# Nanobody mutants against a Muribaculaceae winged helix-turn-helix protein

The target is a winged helix-turn-helix domain-containing protein from Muribaculaceae, possibly a single domain of it.

Target sequence: MNTDTIGLNAGCVWATLNEADALGTKQLKKIAKIKTEKDLYAALGWLAREGKVNFQESEDGKELIVSLVQ

Starting nanobody (VHH), numbered sequentially along the chain: EVQLLESGGGLVQPGGSLRLSCAASGRTSSIFTMGWFRQAPGKGREFVATIIVIIDKTYYGDSVKGRFTISRDNSKNTAYLQMNSLRAEDTAVYYCAAIRPGHFYFKEEEAYSYWGQGTQVTVSS

Backbone model:
Amino acid sequence: MNTDTIGLNAGCVWATLNEADALGTKQLKKIAKIKTEKDLYAALGWLAREGKVNFQESEDGKELIVSLVQ
Amino acid sequence: EVQLLESGGGLVQPGGSLRLSCAASGRTSSIFTMGWFRQAPGKGREFVATIIVIIDKTYYGDSVKGRFTISRDNSKNTAYLQMNSLRAEDTAVYYCAAIRPGHFYFKEEEAYSYWGQGTQVTVSS
């Protein structure tokens, strides 16, 4: 995992969210073809630093719900 | 760095087809999307199509949707633009372009860091 791979994964996450409503982290990882939660959260950190995403905890607290900032 | 080389441009009659190729070389593992823009005489660059490399998701400009198809051969680091049902208004210089990691807005030319030299497509009777 390096800066390039984090940036590539961030782009895939952004594109996935751009075509969907809010998504849970499990489904987001699957659609963006990201192999590990570690890689997903690194990509989400990139998007969060750029102010591109909102986070909300799911009703059962088991995953994070992610959406694009409008 | 990444180098992009277009090929396949030329003269074609209205209603005809043409296939453009864009070969990438260099640090090709650091490409988020490969895509195409075009510039007609006296106009700005217009988004045509792009493909996100990792997820193979394709996007098209409104003026070409349904007529153009972008695809990629991962083993050759090459993107293709199949242009069908060509019209006179498709006449332009077509530029291959690529986004490096960290830029997302693939319909905006400012997001693209790497550009080919362009290949002329002329649709005329």

All structures and binding changes here are computed rather than measured, with each mutant judged by its predicted interface.

## 1. p.Pro101Leu

Pro101, in the binder's CDR3, rests against the target's helical residues Asp4, Gly7 and Leu8. The leucine mutant comes out far behind the starting design in the prediction and is dropped. It yields no reliable binding pose. A longer, branched side chain may not fit where the compact proline lies so close to the helix.

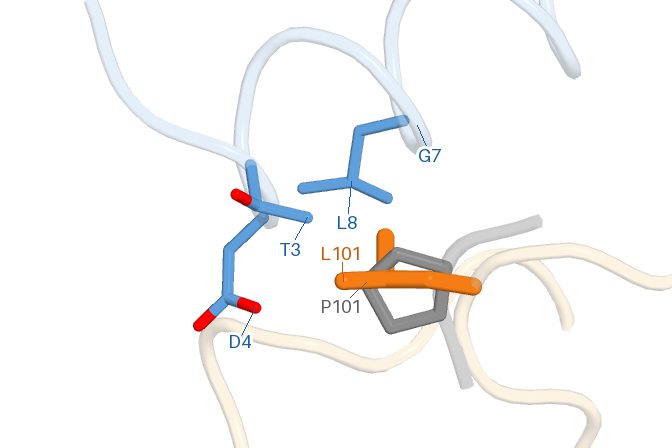
Position 101 in p.Pro101Leu near target Thr3, Asp4, Gly7 and Leu8, with the old side chain gray, the new one orange and target residues blue. Only one of the repeated predictions is pictured each time, with dashes for its possible hydrogen bonds; the text follows the consensus of the predictions, so the two can differ.

## 2. p.Pro101Ser and p.Phe104Tyr

This mutant changes Pro101 together with Phe104, a CDR3 residue lying against target Ala10, Gly11, Trp14, Leu47 and Glu50. In the prediction it comes out ahead of the start, and it becomes the working design.

Ser101 contacts target Asp4 and Leu8 and hydrogen-bonds to their backbone. Tyr104 stays against Gly11, Trp14 and Leu47 and adds a hydrogen bond to Glu50, while binder Ser30 loses its bond to Asp4. Both new side chains bring a hydroxyl to a site with polar partners, but this mutant cannot apportion the gain between them.

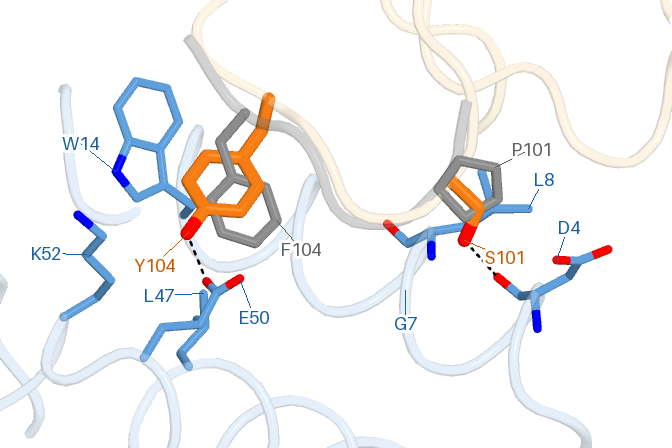
The mutations p.Pro101Ser and p.Phe104Tyr with target Asp4, Gly7, Leu8, Trp14, Leu47, Glu50 and Lys52.

## 3. p.Phe106Tyr

Phe106 in CDR3 leans on target Trp14. The prediction puts the tyrosine mutant about level with the working design, so phenylalanine stays. Tyr106 makes the same contact, suggesting that either ring serves and that the hydroxyl adds little.

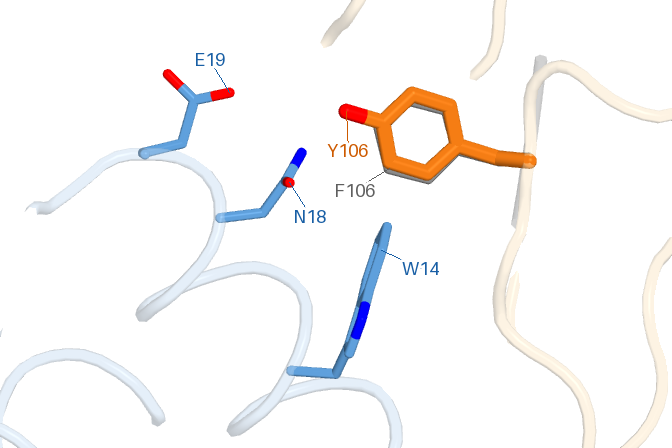
The mutation p.Phe106Tyr beside target Trp14, Asn18 and Glu19.

## 4. p.Tyr59Arg

Tyr59 in CDR2 lies against target Glu19 and hydrogen-bonds to it. With arginine here, the mutant falls far behind in the prediction and is set aside. No dependable pose emerges, although arginine complements glutamate in charge. Binder Lys57 already forms a salt bridge with Glu19, so another cation may offer less than the tyrosine's rigid ring and hydroxyl.

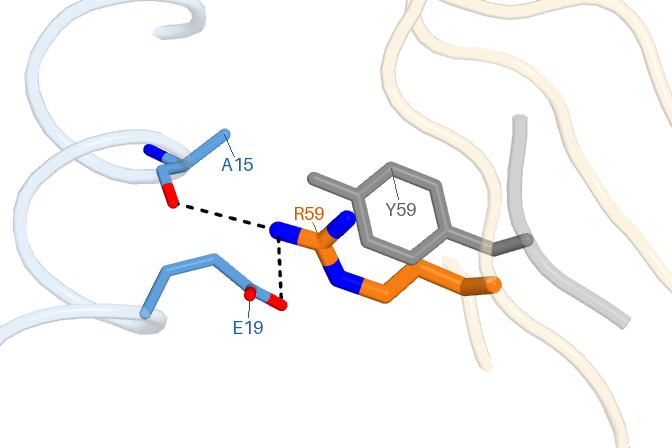
The mutation p.Tyr59Arg with target Ala15 and Glu19.

## 5. p.Ile52Gln

The binder's Ile52, in CDR2, only grazes target Cys12 and Ala15. Glutamine leaves the mutant far behind the working design in the prediction, and isoleucine is retained. The mutant has no well-defined pose. Such light contacts hardly explain the loss; isoleucine may support the loop's shape, or a polar amide may be poorly accommodated beside this nonpolar surface.

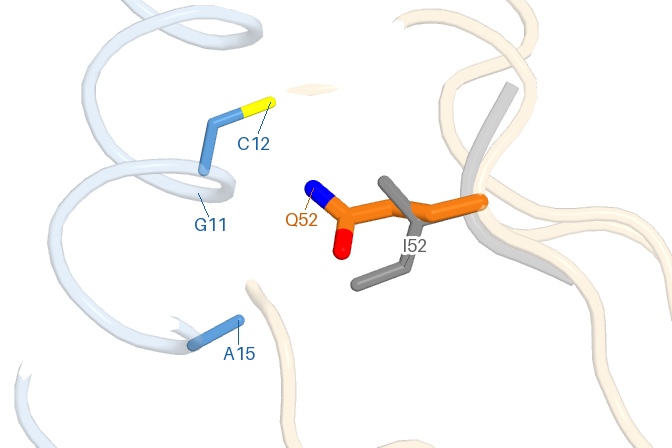
The p.Ile52Gln mutant laid onto the earlier design's pose, with target Gly11, Cys12 and Ala15.

## 6. p.Glu109Pro

Glu109 lies in CDR3 and makes no lasting contact with the target. The proline mutant comes out neither ahead nor behind in the prediction and is not carried forward. Pro109 also stays clear of the target, so this position seems to tolerate both the lost charge and a more constrained backbone.

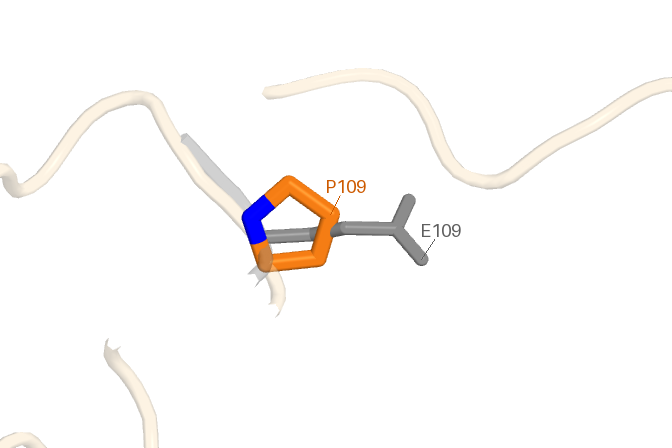
The mutation p.Glu109Pro, with no target residue near enough to draw.

## 7. p.Ile55Asp

Ile55 in CDR2 nestles against target Cys12, Ala32 and the loop residue Lys33. The prediction places the aspartate mutant far behind, leaving the working design unchanged. No credible pose is found. Aspartate could in principle pair with Lys33, but the site probably needs a hydrophobic side chain, since burying a carboxylate against cysteine and alanine means stripping away its water.

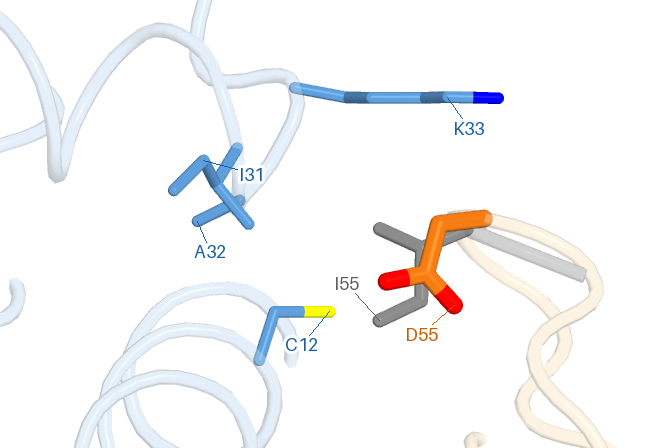
The p.Ile55Asp mutant superposed on the earlier design's pose, with target Cys12, Ile31, Ala32 and Lys33.

## 8. p.Ser30Gly and p.Phe32Tyr

Both mutations fall in the binder's CDR1, where Ser30 brushes target Asp4 and Leu8 and Phe32 covers target Gly11 and Cys12. Together they come out far behind in the prediction, and neither is kept. The mutant does not settle into a reliable pose. Glycine may loosen the loop and the tyrosine hydroxyl may disturb a close nonpolar fit, but the effects cannot be separated here.

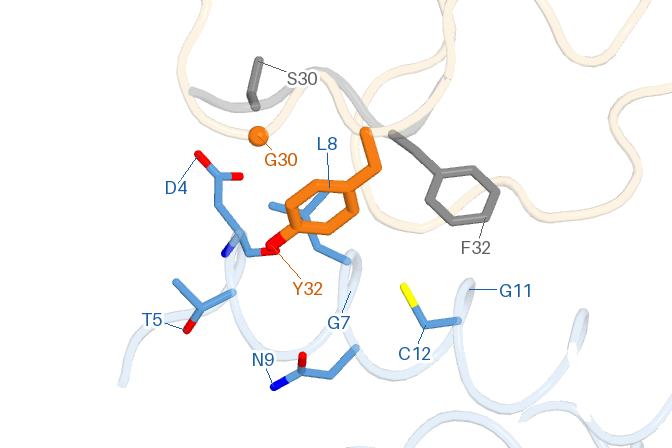
The p.Ser30Gly and p.Phe32Tyr mutant laid onto the earlier design's pose, with target Asp4, Thr5, Gly7, Leu8, Asn9, Gly11 and Cys12.

## 9. p.Ile54Leu

Ile54 in CDR2 sits against target Leu8 and Cys12. Leucine brings the mutant out ahead in the prediction, and it joins Ser101 and Tyr104 in the working design. Leu54 touches the same residues, while neighboring Ile55 loses contact with target Ala32. The contacts alone do not explain the gain. Moving the branch away from the backbone may let an equally hydrophobic side chain fit the helix more comfortably.

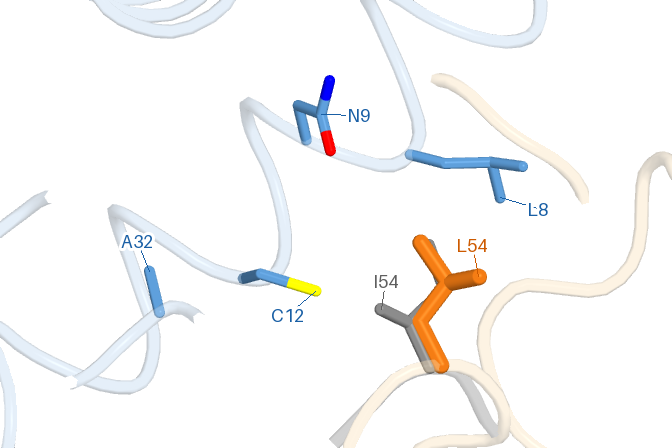
The mutation p.Ile54Leu with target Leu8, Asn9, Cys12 and Ala32.

## 10. p.Ser101Glu

Binder Ser101 touches target Asp4 and Leu8 and hydrogen-bonds to their backbone. The glutamate mutant ends up far behind in the prediction, so serine remains.

Glu101 lies against Gly7 and Leu8, but lacks the backbone bonds and puts a negative charge close to Asp4. Binder Tyr104 gains a hydrogen bond to target Trp46, whereas Tyr105 loses its bond to target Lys52 and Phe32 loses contact with Leu8. Repulsion is a likely cause and, given the leucine result, so is size.

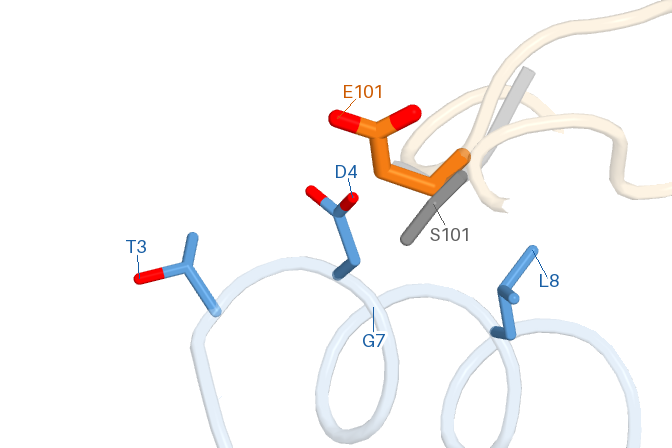
The mutation p.Ser101Glu near target Thr3, Asp4, Gly7 and Leu8.

## 11. p.Phe32Tyr

In the present working design, binder Phe32 spans target Leu8, Gly11 and Cys12. Tyrosine, now introduced alone, comes out far behind in the prediction and is rejected. Tyr32 hydrogen-bonds to the Gly11 backbone and still lies against that residue, but no longer against Leu8 or Cys12. The new bond apparently fails to repay the lost hydrophobic contact. This mutation could also account for the result of mutant 8, leaving the effect of Gly30 unknown.

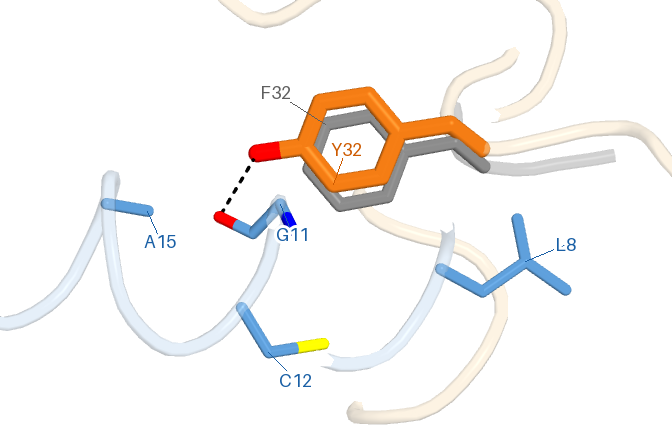
The mutation p.Phe32Tyr with target Leu8, Gly11, Cys12 and Ala15.

## 12. p.Ser101Ala and p.Tyr105Pro

In CDR3, Ser101 bonds to the backbone of target Asp4 and Leu8, while Tyr105 rests on target Trp14 and hydrogen-bonds to Lys52 in a target loop. The double mutant is far behind in the prediction and goes no further.

Ala101 contacts Asp4, Gly7 and Leu8 without hydrogen bonds, and Pro105 scarcely reaches Trp14 and has no bond to Lys52. Binder Tyr104 picks up contact with Ala10 and a hydrogen bond to Trp46. The lost bonds, the missing ring or a proline-induced change in the loop could each contribute, so neither mutation can be singled out.

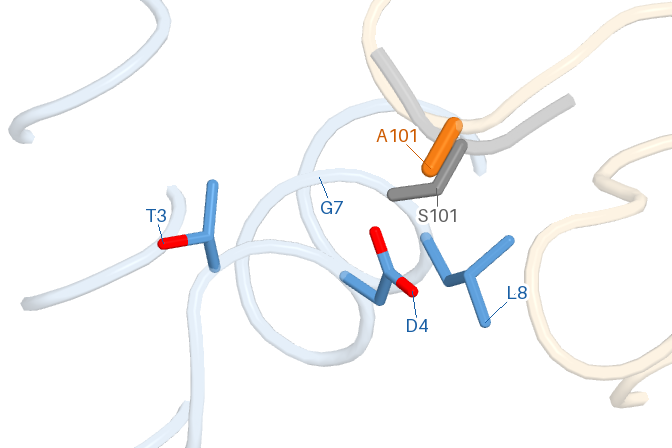
The mutation p.Ser101Ala with target Thr3, Asp4, Gly7 and Leu8.

## 13. p.Ser29Asn

Ser29 in CDR1 makes only glancing contact with target Leu8. Asparagine leaves the prediction essentially unchanged and is not adopted. Asn29 is just as marginal a contact, consistent with a rim position where either small polar residue will do.

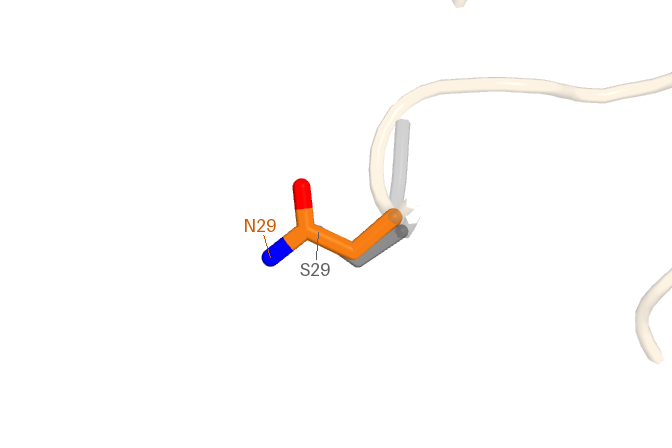
The mutation p.Ser29Asn, with no target residue close enough to be shown.

## 14. p.Tyr104Asn

Binder Tyr104 lies against target Gly11, Trp14, Leu47 and Glu50, hydrogen-bonding to the last. In the prediction, the asparagine mutant trails far behind, and tyrosine is kept. No trustworthy pose results. Asparagine can form hydrogen bonds, but is probably too short and polar to fill the space that a ring occupies between these helical residues.

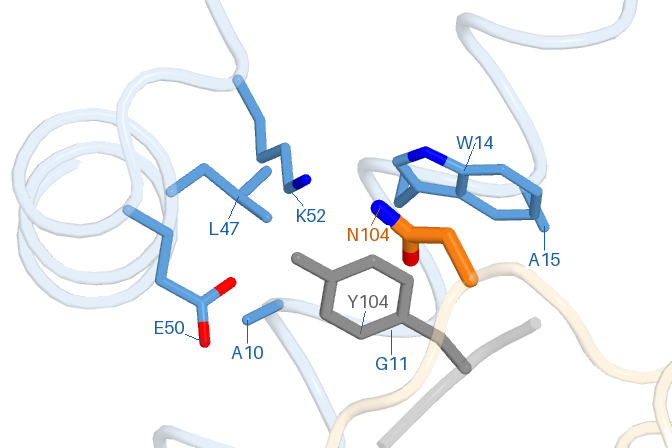
The p.Tyr104Asn mutant laid onto the earlier design's pose, with target Ala10, Gly11, Trp14, Ala15, Leu47, Glu50 and Lys52.

## 15. p.Tyr59Lys

This mutation again replaces binder Tyr59, which both touches and hydrogen-bonds to target Glu19. The mutant comes out far behind in the prediction and is discarded. Lys59 does form a salt bridge with Glu19, and binder Ile55 regains contact with target Ala32. Taken with the arginine result, this suggests that a flexible cation cannot replace the tyrosine's combination of ring contact and hydrogen bond, even when the charges pair.

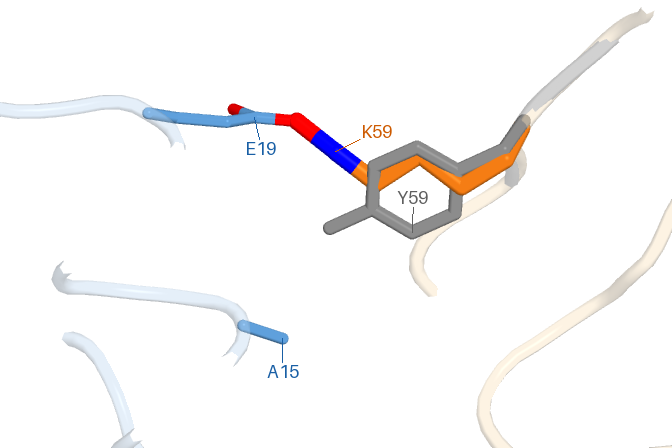
The mutation p.Tyr59Lys beside target Ala15 and Glu19.

## 16. p.Tyr104Phe

This reversion removes the hydroxyl from binder Tyr104, which bonds to target Glu50 while the ring meets Gly11, Trp14 and Leu47. The prediction puts the mutant behind the working design, which keeps its tyrosine.

Phe104 contacts Ala10, Gly11, Trp14 and Leu47 but loses Glu50, and binder Phe32 slips off target Leu8. The loss is milder than with asparagine, suggesting that the ring provides the basic fit and the hydroxyl improves it. Tyr104 therefore probably contributed to the gain in mutant 2.

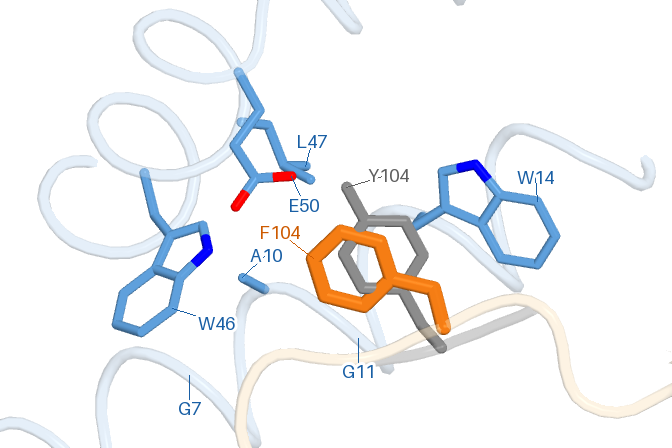
The mutation p.Tyr104Phe with target Gly7, Ala10, Gly11, Trp14, Trp46, Leu47 and Glu50.

## 17. p.Thr33Ala

The binder's Thr33, in CDR1, has no persistent contact with the target. The alanine mutant comes out ahead in the prediction and becomes the working design. Ala33 makes no steady contact either, though binder Ile55 regains target Ala32 and binder Phe32 loses target Leu8. These shifts do not explain the gain, which may arise indirectly from a smaller side chain letting the loops settle differently.

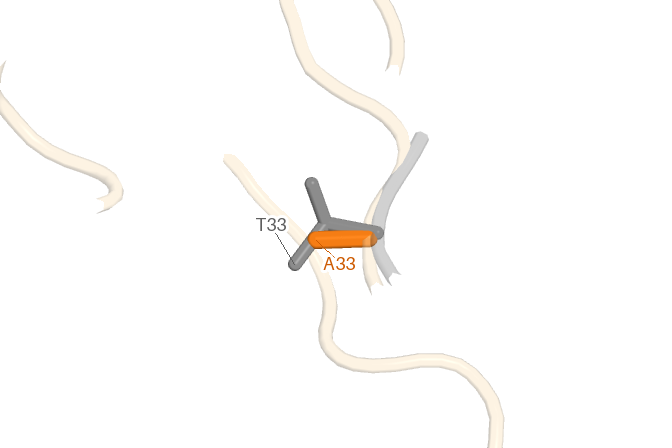
The mutation p.Thr33Ala, with no target residue within drawing range.

## 18. p.Ser30Thr

Ser30 in CDR1 lightly touches target Asp4 and Leu8. With threonine, the mutant roughly ties the working design in the prediction, and serine stays. Thr30 makes fuller contact with Asp4, but an extra methyl group at the edge of the interface seems to matter little.

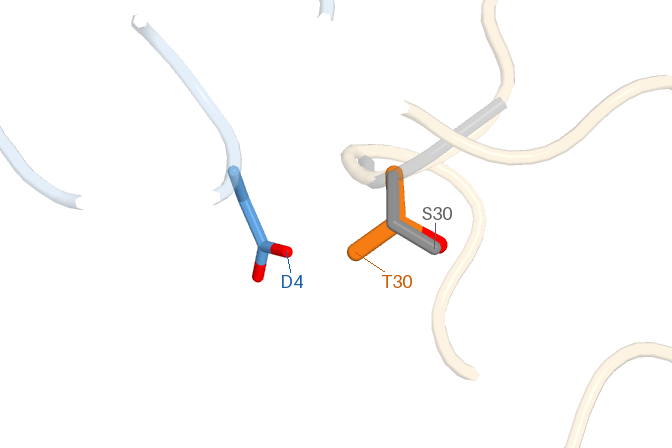
The mutation p.Ser30Thr beside target Asp4.

## 19. p.Tyr104Leu

Binder Tyr104 contacts target Gly11, Trp14 and Leu47 and keeps its hydrogen bond to Glu50. Leucine puts the mutant far behind in the prediction and is not retained. No convincing pose is obtained. As with asparagine, the aromatic ring is gone, so hydrophobicity alone appears insufficient and the site probably needs a broad, flat side chain.

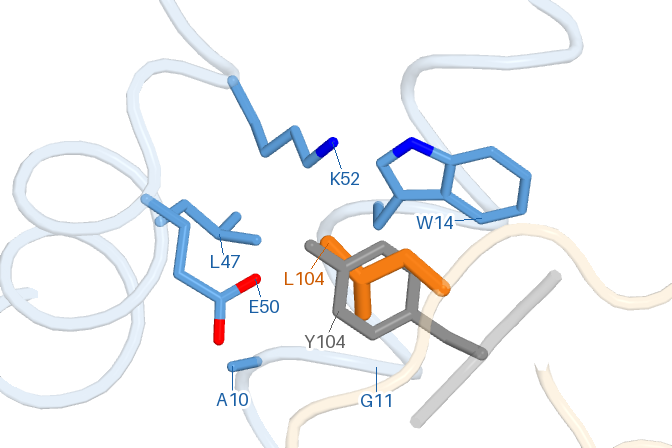
The mutation p.Tyr104Leu with target Ala10, Gly11, Trp14, Leu47, Glu50 and Lys52.

## Final design and what the target favors

The best design overall is mutant 17, which carries p.Thr33Ala, p.Ile54Leu, p.Pro101Ser and p.Phe104Tyr. It comes out far ahead of the start in the prediction, and its interface is modelled with confidence.

Final sequence: EVQLLESGGGLVQPGGSLRLSCAASGRTSSIFAMGWFRQAPGKGREFVATIIVLIDKTYYGDSVKGRFTISRDNSKNTAYLQMNSLRAEDTAVYYCAAIRSGHYYFKEEEAYSYWGQGTQVTVSS

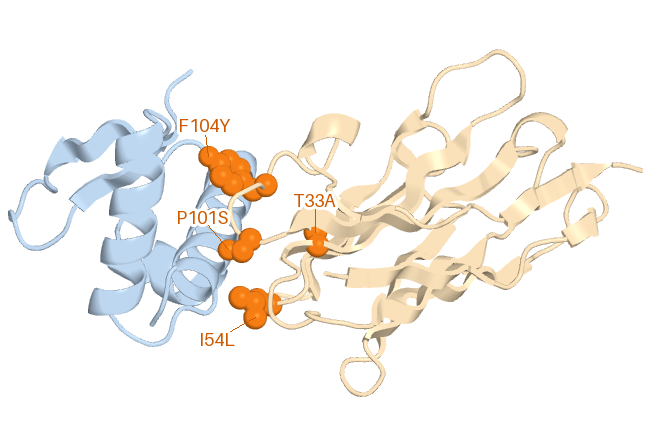
The whole final complex, with the target pale blue, the binder pale orange and side chains that differ from the start as orange spheres.

The predictions favor hydrophobic cover over target Leu8, Gly11, Cys12 and Ala32, supplied by binder Phe32, Leu54 and Ile55, with Ile52 kept alongside. Around target Trp14 they favor aromatic rings. Position 104 does best with tyrosine, which also bonds to Glu50; Tyr105 reaches target Lys52, though it is never changed alone; and position 106 accepts phenylalanine or tyrosine.

Binder position 101 suits a compact residue such as serine, which bonds to the backbone of target Asp4 and Leu8, and position 59 suits tyrosine against Glu19. Salt bridges from binder Arg27 to Asp4 and from Lys57 to Glu19 persist but are untested. Alanine is preferred to threonine at binder position 33, while positions 29, 30 and 109 tolerate the single changes tried.

The predictions disfavor long or acidic side chains at binder position 101, nonaromatic ones at 104, cations at 59, and added polarity at 32, 52 or 55. On this surface, a new hydrogen bond or salt bridge appears not to pay when it costs close packing.